User: Which surface of the target does this nanobody cover? The target is large ribosomal subunit protein uL29, from the Asgard group of archaea.

Target: MATLKMREIRYMTAVQRKNQLKRLHKDLAHLRAGISTGGSLEKPSQVKQVKKTIARILTVMKENGELESNNT

Starting nanobody: QVQLQESGGGLVAAGGSLRLSCAASGNTDLIDTMGWYRQAPGKERELVASINVAGRTAYADSVKGRFTISRDNAKNTVYLAMASLKPEDTAVYYCAASEGPALFRPATRPKEFDYWGQGTQVTVSS

Modelled complex:
């Protein structure tokens, strides 16, 4: 499985990590809706890859203090 | 809107080197893939290289080992280092950027790119 490495996640800026996290949550919701509704059954490995990537992005964001909630 | 500004083109002897730069300005926060295309007279525009926000790259077979794409995410700038240049590398080089999600593999098809620069001429003399 071709999950992003931590150095690839650190290569992004804080804004980029935030935007990719939003996109990945949307991807996960779409994959689950396809699974739930009888859509393409495919890709348990895609779900696993997306989940791992989200977790790693959150880890880097926590290390960098980027998870402080700030509504702007 | 995003504007792309290329620089670094010119005339160079075969075997030489050249470095292209492309800076993105405007509403750049959603840009994922940036890349370079080229078009020689009478030919279709073709991918040279692309790079996404994670630093993953794609290259045309014809440039592998000779060209290196790199990116400064903080400056929204992409670079193309071109070495061992050949006359067949002569073309107008276009910077391109995509807002399409491509975190695991950079965009490579022209339809995936939302913004295009004006192009910069690279001429390699024999």
């Amino acid at each position: 499985m071709a999950t992003l490495k931590m150095r690839e996640i650190r290569y992004m800026t804080a804004v980029q990590r935030k935007n990719q996290l939003k996109r990945l949550h949307k991807d996960l919701a779409h994959l689950r809706a396809g699974i739930s509704t009888g859509g393409s059954l495919e890709k348990p490995s895609q779900v696993k890859q997306v989940k791992k990537t989200i977790a790693r992005i959150l880890t880097v964001m926590k290390e960098n203090g980027e998870l402080e909630s700030n509504n702007t | 809107q995003v504007q792309l500004q290329e620089s670094g083109g010119g005339l160079v002897a075969a075997g030489g080197s050249l470095r292209l730069s492309c800076a993105a300005s405007g509403n750049t926060d959603l840009i994922d893939t940036m890349g370079w295309y080229r078009q020689a007279p009478g030919k279709e525009r073709e991918l040279v290289a692309s790079i996404n926000v994670a630093g993953r790259t794609a290259y045309a077979d014809s440039v592998k080992g000779r060209f290196t794409i790199s990116r400064d995410n903080a400056k929204n700038t992409v670079y193309l280092a071109m070495a061992s240049l050949k006359p067949e590398d002569t073309a107008v080089y276009y910077c391109a950027a995509s807002e399409g999600p491509a975190l695991f593999r950079p965009a490579t098809r022209p339809k995936e790119f939302d913004y295009w620069g004006q192009g910069t001429q690279v001429t390699v003399s024999s």

Reply: It covers the target's N-terminal stretch, including Leu4, Glu8, Tyr11 and Met12, the helix face from Val15 to Leu24, and a helical patch at Gln49 and Thr53. Numbering is sequential along each chain, with no antibody scheme. All structures and outcomes here are computed predictions, untested by experiment.

User: What does Leu30→Pro/Arg56→Pro do to the binder?

Reply: It underperforms badly in silico, with no reliable pose. Leu30 in CDR1 rests on target Asn19 and hydrogen-bonds through its backbone to Arg23. Arg56 in CDR2 touches target Leu4, bonds to the Thr3 backbone and forms a salt bridge with Glu8. Proline cannot replace arginine's bonds, and either change could distort a loop.

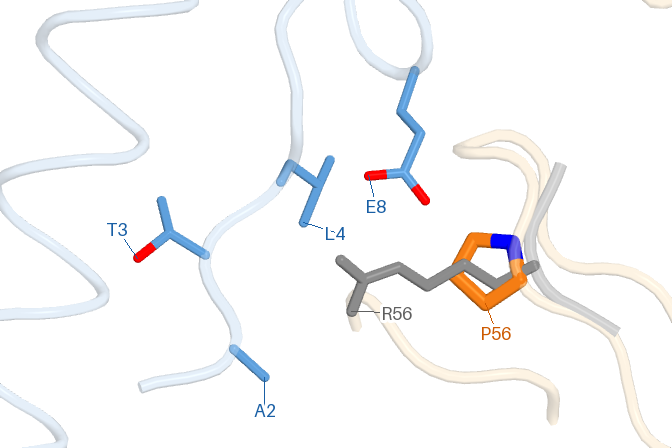
Arg56→Pro overlaid on the starting pose near target Thr3, Leu4 and Glu8, with the old side chain gray, the new orange and target residues blue. Dashes in these pictures mark polar contacts in a single prediction; some don't hold up in repeat predictions, and the text doesn't count them.

User: And Val53→Thr?

Reply: This mutant also underperforms by a wide margin, and its placement is uncertain. Val53 in CDR2 nestles against target Met12, Gln16 and Gln20. Threonine is similar in size, so the likely problem is burying a hydroxyl where a methyl sat.

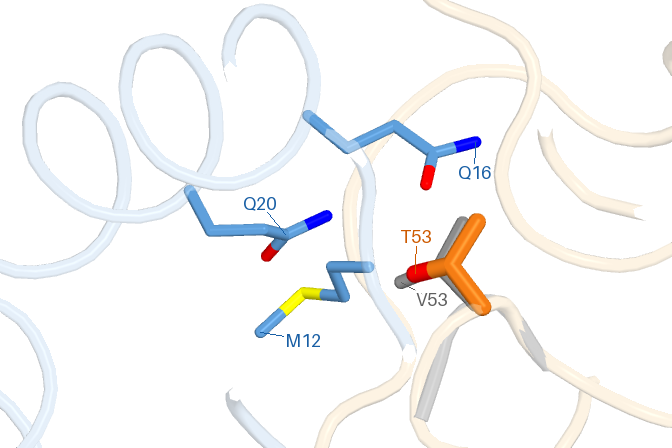
Val53→Thr overlaid on the starting pose, with target Met12, Gln16 and Gln20.

User: How does Leu30→Arg fare?

Reply: It holds level in silico. Packing on target Asn19 goes and a positive charge comes near Arg23, but the backbone bond to Arg23 survives, perhaps mattering more than the side chain.

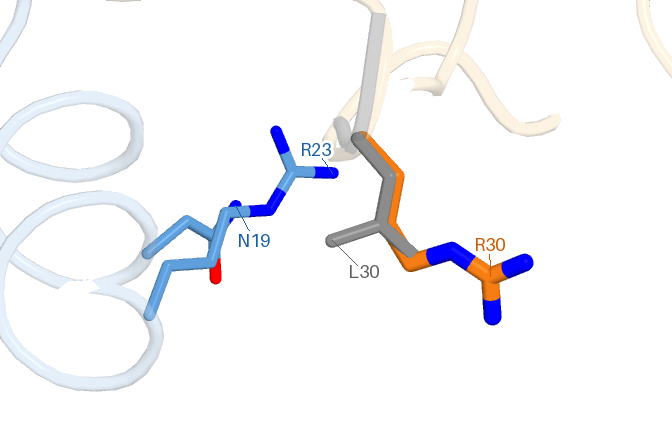
Leu30→Arg beside target Asn19 and Arg23.

User: What about Val53→Ala/Ala54→Leu?

Reply: The pair underperforms severely, without a dependable pose. Alanine could leave a gap at target Met12, while leucine could crowd target Leu4, which Ala54 already touches. Either might be responsible.

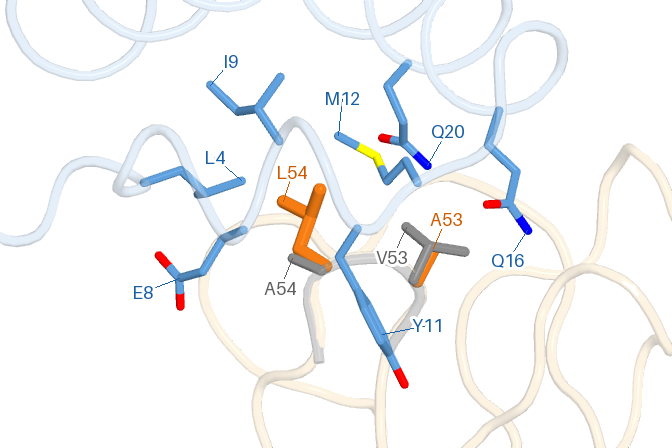
Val53→Ala/Ala54→Leu overlaid on the starting pose, with target Leu4, Met12, Gln16 and Gln20.

User: Asp29→Ser/Leu103→Asn?

Reply: It underperforms heavily. In CDR1, Ser29 keeps the backbone bond to target Asn19 but leaves Val15. In CDR3, Leu103 lies among target Leu4, Met12, Gln20 and Leu24, whereas Asn103 only grazes Ala2. A small polar residue probably suits that largely hydrophobic patch poorly, though the changes are not separated.

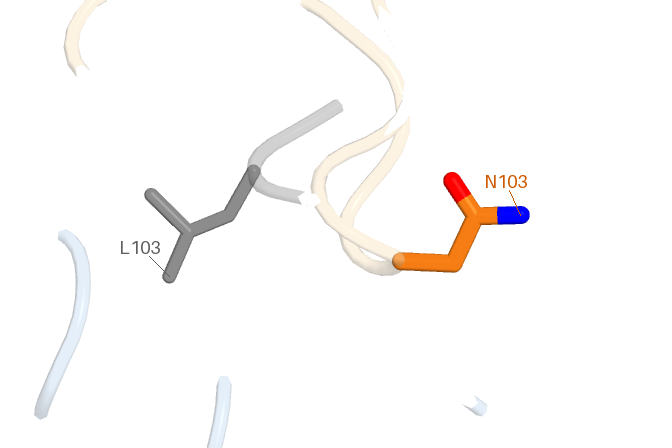
Leu103→Asn with the old binder overlaid on the new pose, and no target residue near enough to draw.

User: Where does Arg56→Asn/Leu103→Met land?

Reply: Far behind: it underperforms in silico and yields no trustworthy pose. Asparagine lacks the charge for the salt bridge to target Glu8, and methionine may fit less snugly by target Leu24. Their shares are unclear.

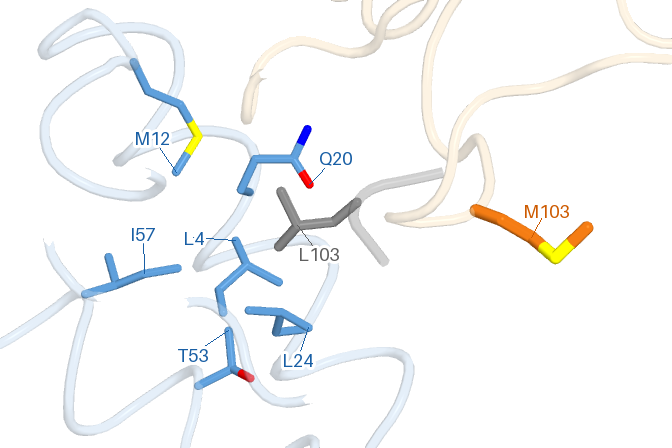
Leu103→Met overlaid on the starting pose, with target Leu4, Met12, Gln20 and Leu24.

User: And Arg56→Gly alone?

Reply: It underperforms drastically, again with no settled pose. Glycine removes the side chain that reaches target Thr3, Leu4 and Glu8, suggesting that arginine anchors this end of the interface.

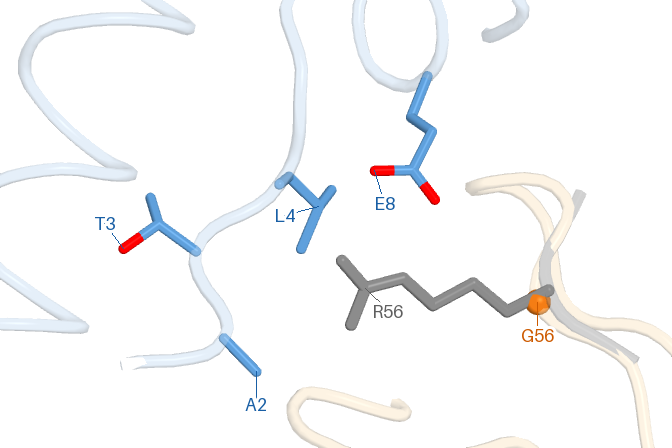
Arg56→Gly overlaid on the starting pose, with target Thr3, Leu4 and Glu8.

User: What happens with Leu103→Ser?

Reply: The mutant underperforms by a long way. Serine gives up leucine's packing and only brushes target Arg23. Binder Leu30 also loses its contacts, and Asp32 its bond to target Gln20, so a large side chain at 103 seems to help seat the whole nanobody.

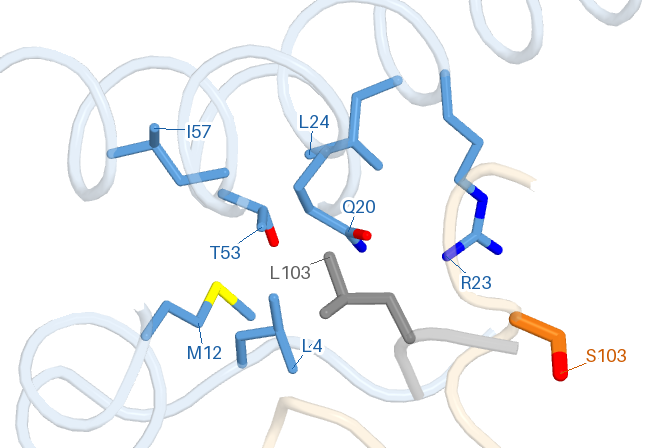
Leu103→Ser with target Leu4, Met12, Gln20, Arg23 and Leu24.

User: How about Asn52→Leu/Phe104→Tyr?

Reply: Together they underperform sharply. Position 52 in CDR2 has no lasting target contact either way. Phe104 in CDR3 sits against target Leu4, Leu24, Gln49 and Thr53, whereas Tyr104 lies along Met1 to Leu4. The hydroxyl may displace the ring, or Leu52 may disturb its own loop.

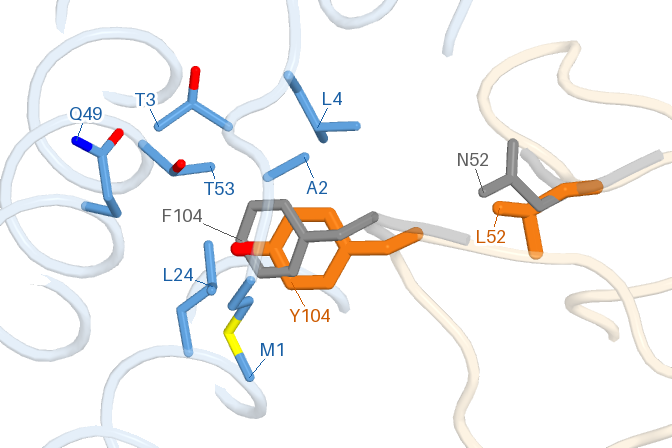
Asn52→Leu/Phe104→Tyr with target Met1 to Leu4, Leu24, Gln49 and Thr53.

User: Gly55→Ala?

Reply: Performance in silico is essentially unchanged. Gly55 in CDR2 skims target Tyr11, and alanine packs against it, but a methyl apparently adds too little to matter.

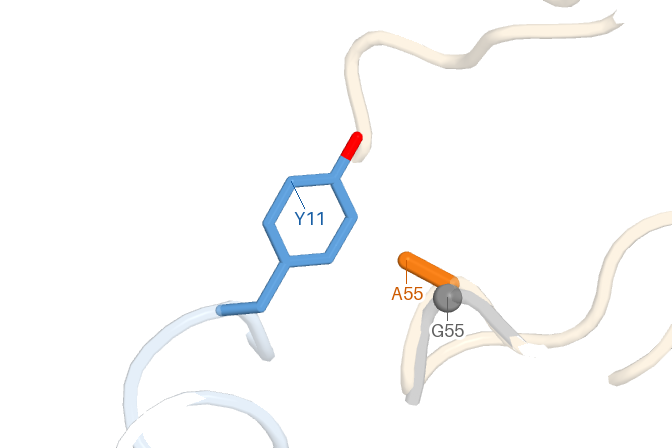
Gly55→Ala beside target Tyr11.

User: What comes of Leu30→Gln/Ile51→Val?

Reply: It ties with the working design. Gln30 trades packing for hydrogen bonds to target Asn19 and Arg23, keeping the backbone bond. In CDR2, Val51 loses only a glancing touch on target Tyr11.

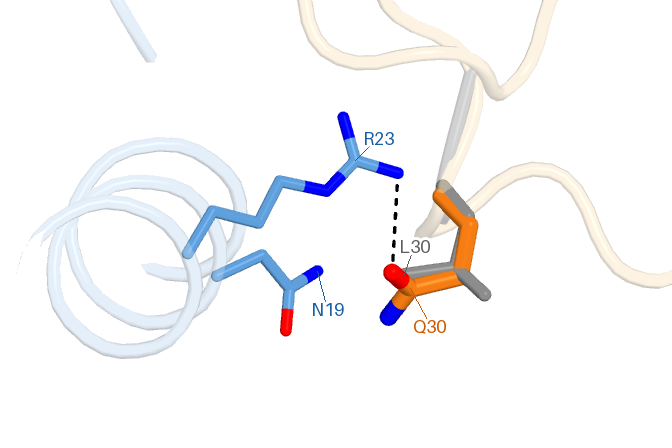
Leu30→Gln with target Asn19 and Arg23.

User: And Asp32→Ser/Val53→Arg?

Reply: This one underperforms greatly, and no convincing pose emerges. Asp32 in CDR1 hydrogen-bonds to target Gln20 and forms a salt bridge with Arg23, which serine cannot match. Arginine also puts bulk and charge into valine's snug site. Both are plausible causes.

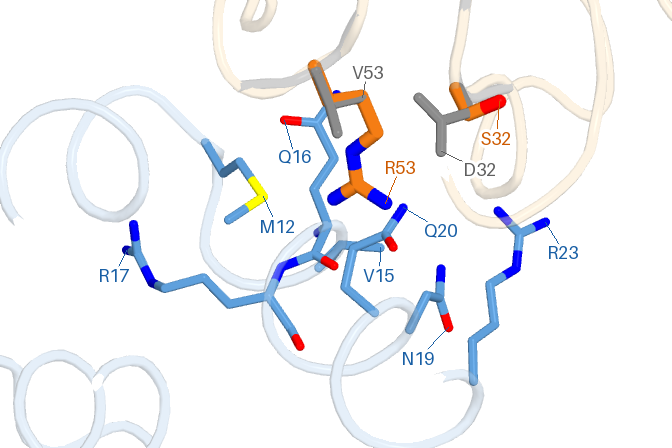
Asp32→Ser/Val53→Arg overlaid on the starting pose, with target Met12, Gln16, Gln20 and Arg23.

User: What does Asp29→Glu do?

Reply: It performs about the same in silico. The longer acid keeps both the packing on target Val15 and the backbone bond to Asn19.

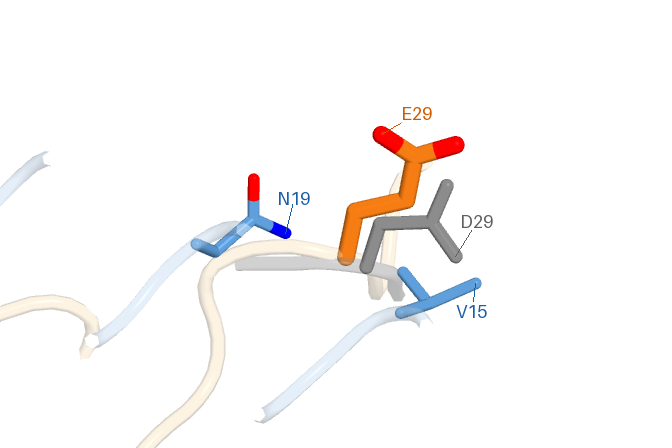
Asp29→Glu with target Val15 and Asn19.

User: Asp32→Gln?

Reply: It underperforms, clearly but not drastically. Glutamine still bonds to target Gln20 but merely rests against Arg23, and binder Val53, Pro101 and Leu103 each lose some packing. The missing charge or the extra length may unsettle the fit.

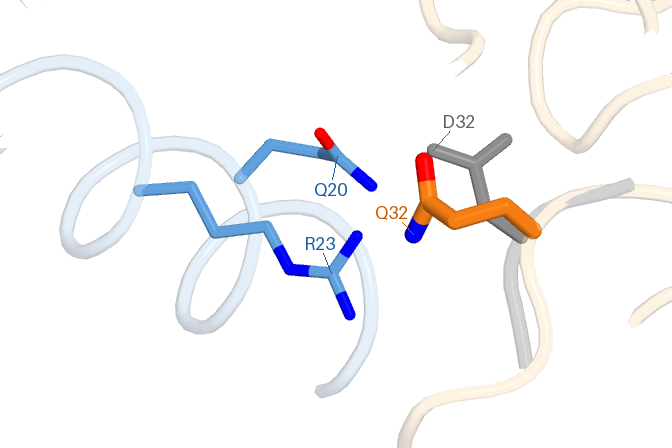
Asp32→Gln with target Gln20 and Arg23.

User: How does Leu30→Asp/Leu103→Met compare?

Reply: It underperforms by a large margin. Yet Asp30 bonds to target Asn19 and keeps the backbone bond to Arg23, while Met103 touches the same residues as leucine. Binder Ala54 slips off target Leu4, but the contacts do not explain so large a drop.

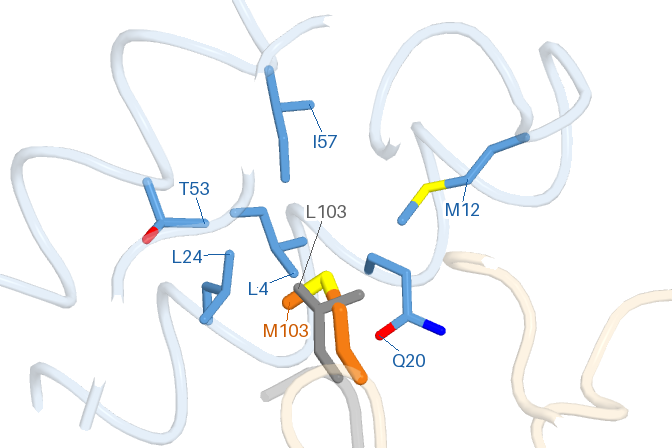
Leu103→Met with target Leu4, Met12, Gln20 and Leu24.

User: What about Leu103→Tyr?

Reply: It outperforms in silico and becomes the working design. Tyrosine leaves target Leu4 and Met12, keeps Gln20 and Leu24, and reaches Arg23, Asp27 and Leu41. It also hydrogen-bonds to Asp27 and the backbone of Arg23 and Leu24. A broad ring with a polar tip seems to suit this mixed surface, even though binder Asp32 loses its salt bridge and Phe104 shifts from target Leu24 to Leu41.

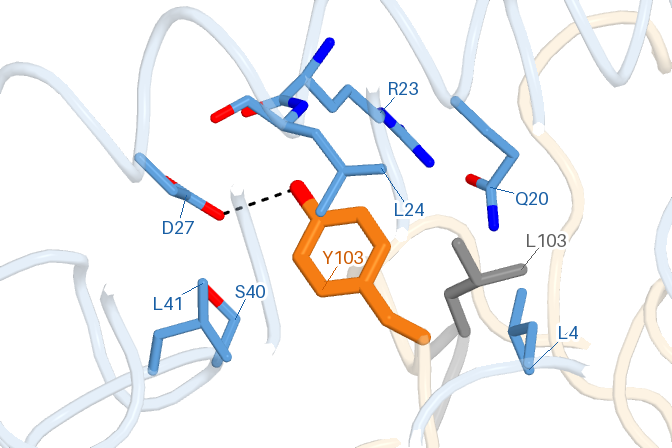
Leu103→Tyr with target Gln20, Arg23, Leu24, Asp27 and Leu41.

User: On that background, what does Gly55→Leu/Glu99→Gln do?

Reply: The mutant outperforms the working design, and both changes carry forward. Leu55 packs on target Tyr11, while binder Arg71 loses its hold there and Ala54 eases off target Leu4. Gln99 in CDR3 keeps glutamate's backbone bond to target Arg23. Leucine may cover the tyrosine ring better than glycine or alanine, but removing the charge at 99 could also contribute.

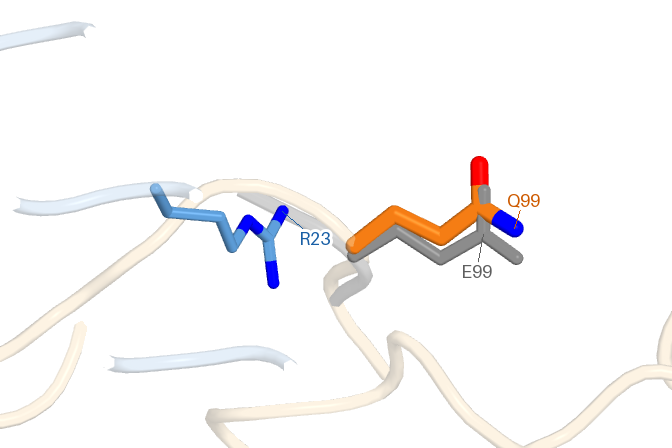
Glu99→Gln beside target Arg23.

User: And Asp29→Phe?

Reply: It underperforms the new working design severely. Phenylalanine makes only faint contact with target Val15 and Asn19, the backbone bond disappears, and neighbouring Leu30 loses its packing. The ring probably pushes CDR1 out of position.

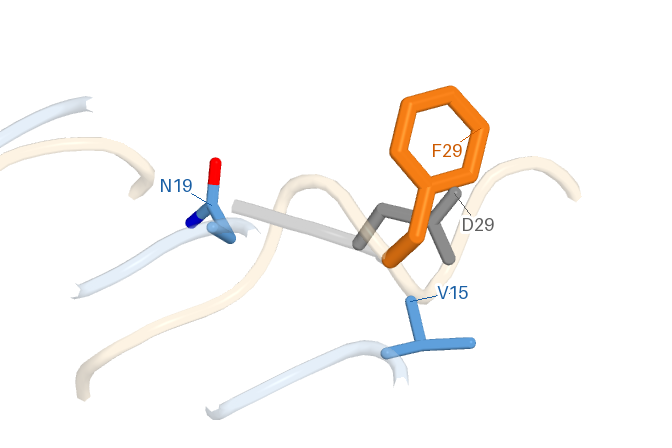
Asp29→Phe with target Val15 and Asn19.

User: How does Ala54→His/Leu55→Phe turn out?

Reply: It underperforms badly in silico, with no credible pose. Ala54 sits just at the edge of target Leu4, Glu8, Tyr11 and Met12, and Leu55 lies on Tyr11. Either ring may be too bulky there.

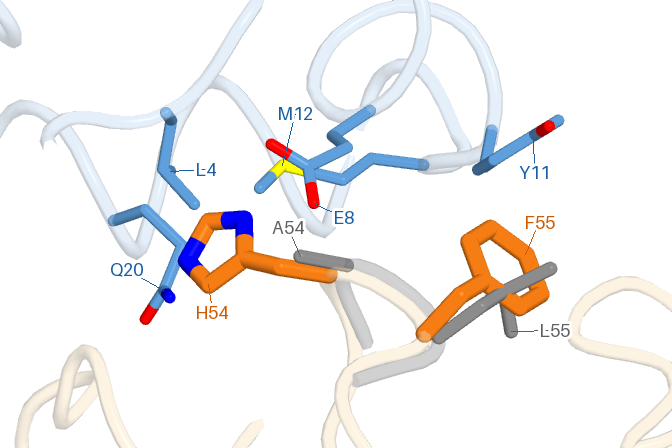
Ala54→His/Leu55→Phe overlaid on the working design's pose, with target Leu4, Glu8, Tyr11 and Met12.

User: Which design comes out best overall?

Reply: The one carrying Gly55→Leu/Glu99→Gln/Leu103→Tyr, which outperforms the start in silico and has a confidently predicted interface.

Final nanobody: QVQLQESGGGLVAAGGSLRLSCAASGNTDLIDTMGWYRQAPGKERELVASINVALRTAYADSVKGRFTISRDNAKNTVYLAMASLKPEDTAVYYCAASQGPAYFRPATRPKEFDYWGQGTQVTVSS

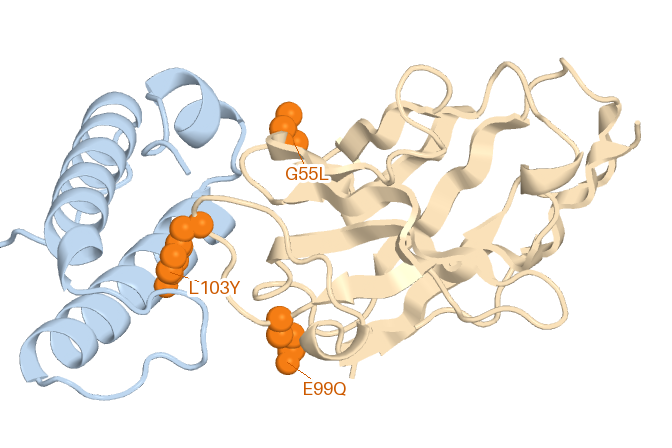
The final complex, with the target pale blue, the binder pale orange and the changed side chains as orange spheres.

User: So what does this target want from a binder?

Reply: The predictions favor tyrosine at binder position 103, packing along the target helix and bonding to Asp27, with Phe104 alongside against target Leu4, Leu41, Gln49 and Thr53. In CDR2 they favor compact, nonpolar Val53 against target Met12, Gln16 and Gln20, and long, positive Arg56 reaching target Glu8. Leu55 on target Tyr11 and Gln99 are supported only as a pair. Framework Asn73, never varied, bonds to target Gln16 and the Tyr11 backbone.

In CDR1, Asp32 is preferred to glutamine opposite target Gln20. Position 29 accepts either acid, and position 30 accepts leucine, arginine or glutamine, each preserving a backbone bond to the target helix.

The predictions disfavor serine at 103, threonine at 53, glycine at 56 and phenylalanine at 29. Prolines at 30 and 56, larger residues at 54, methionine at 103 and tyrosine at 104 also look risky, though they appear only in combined changes.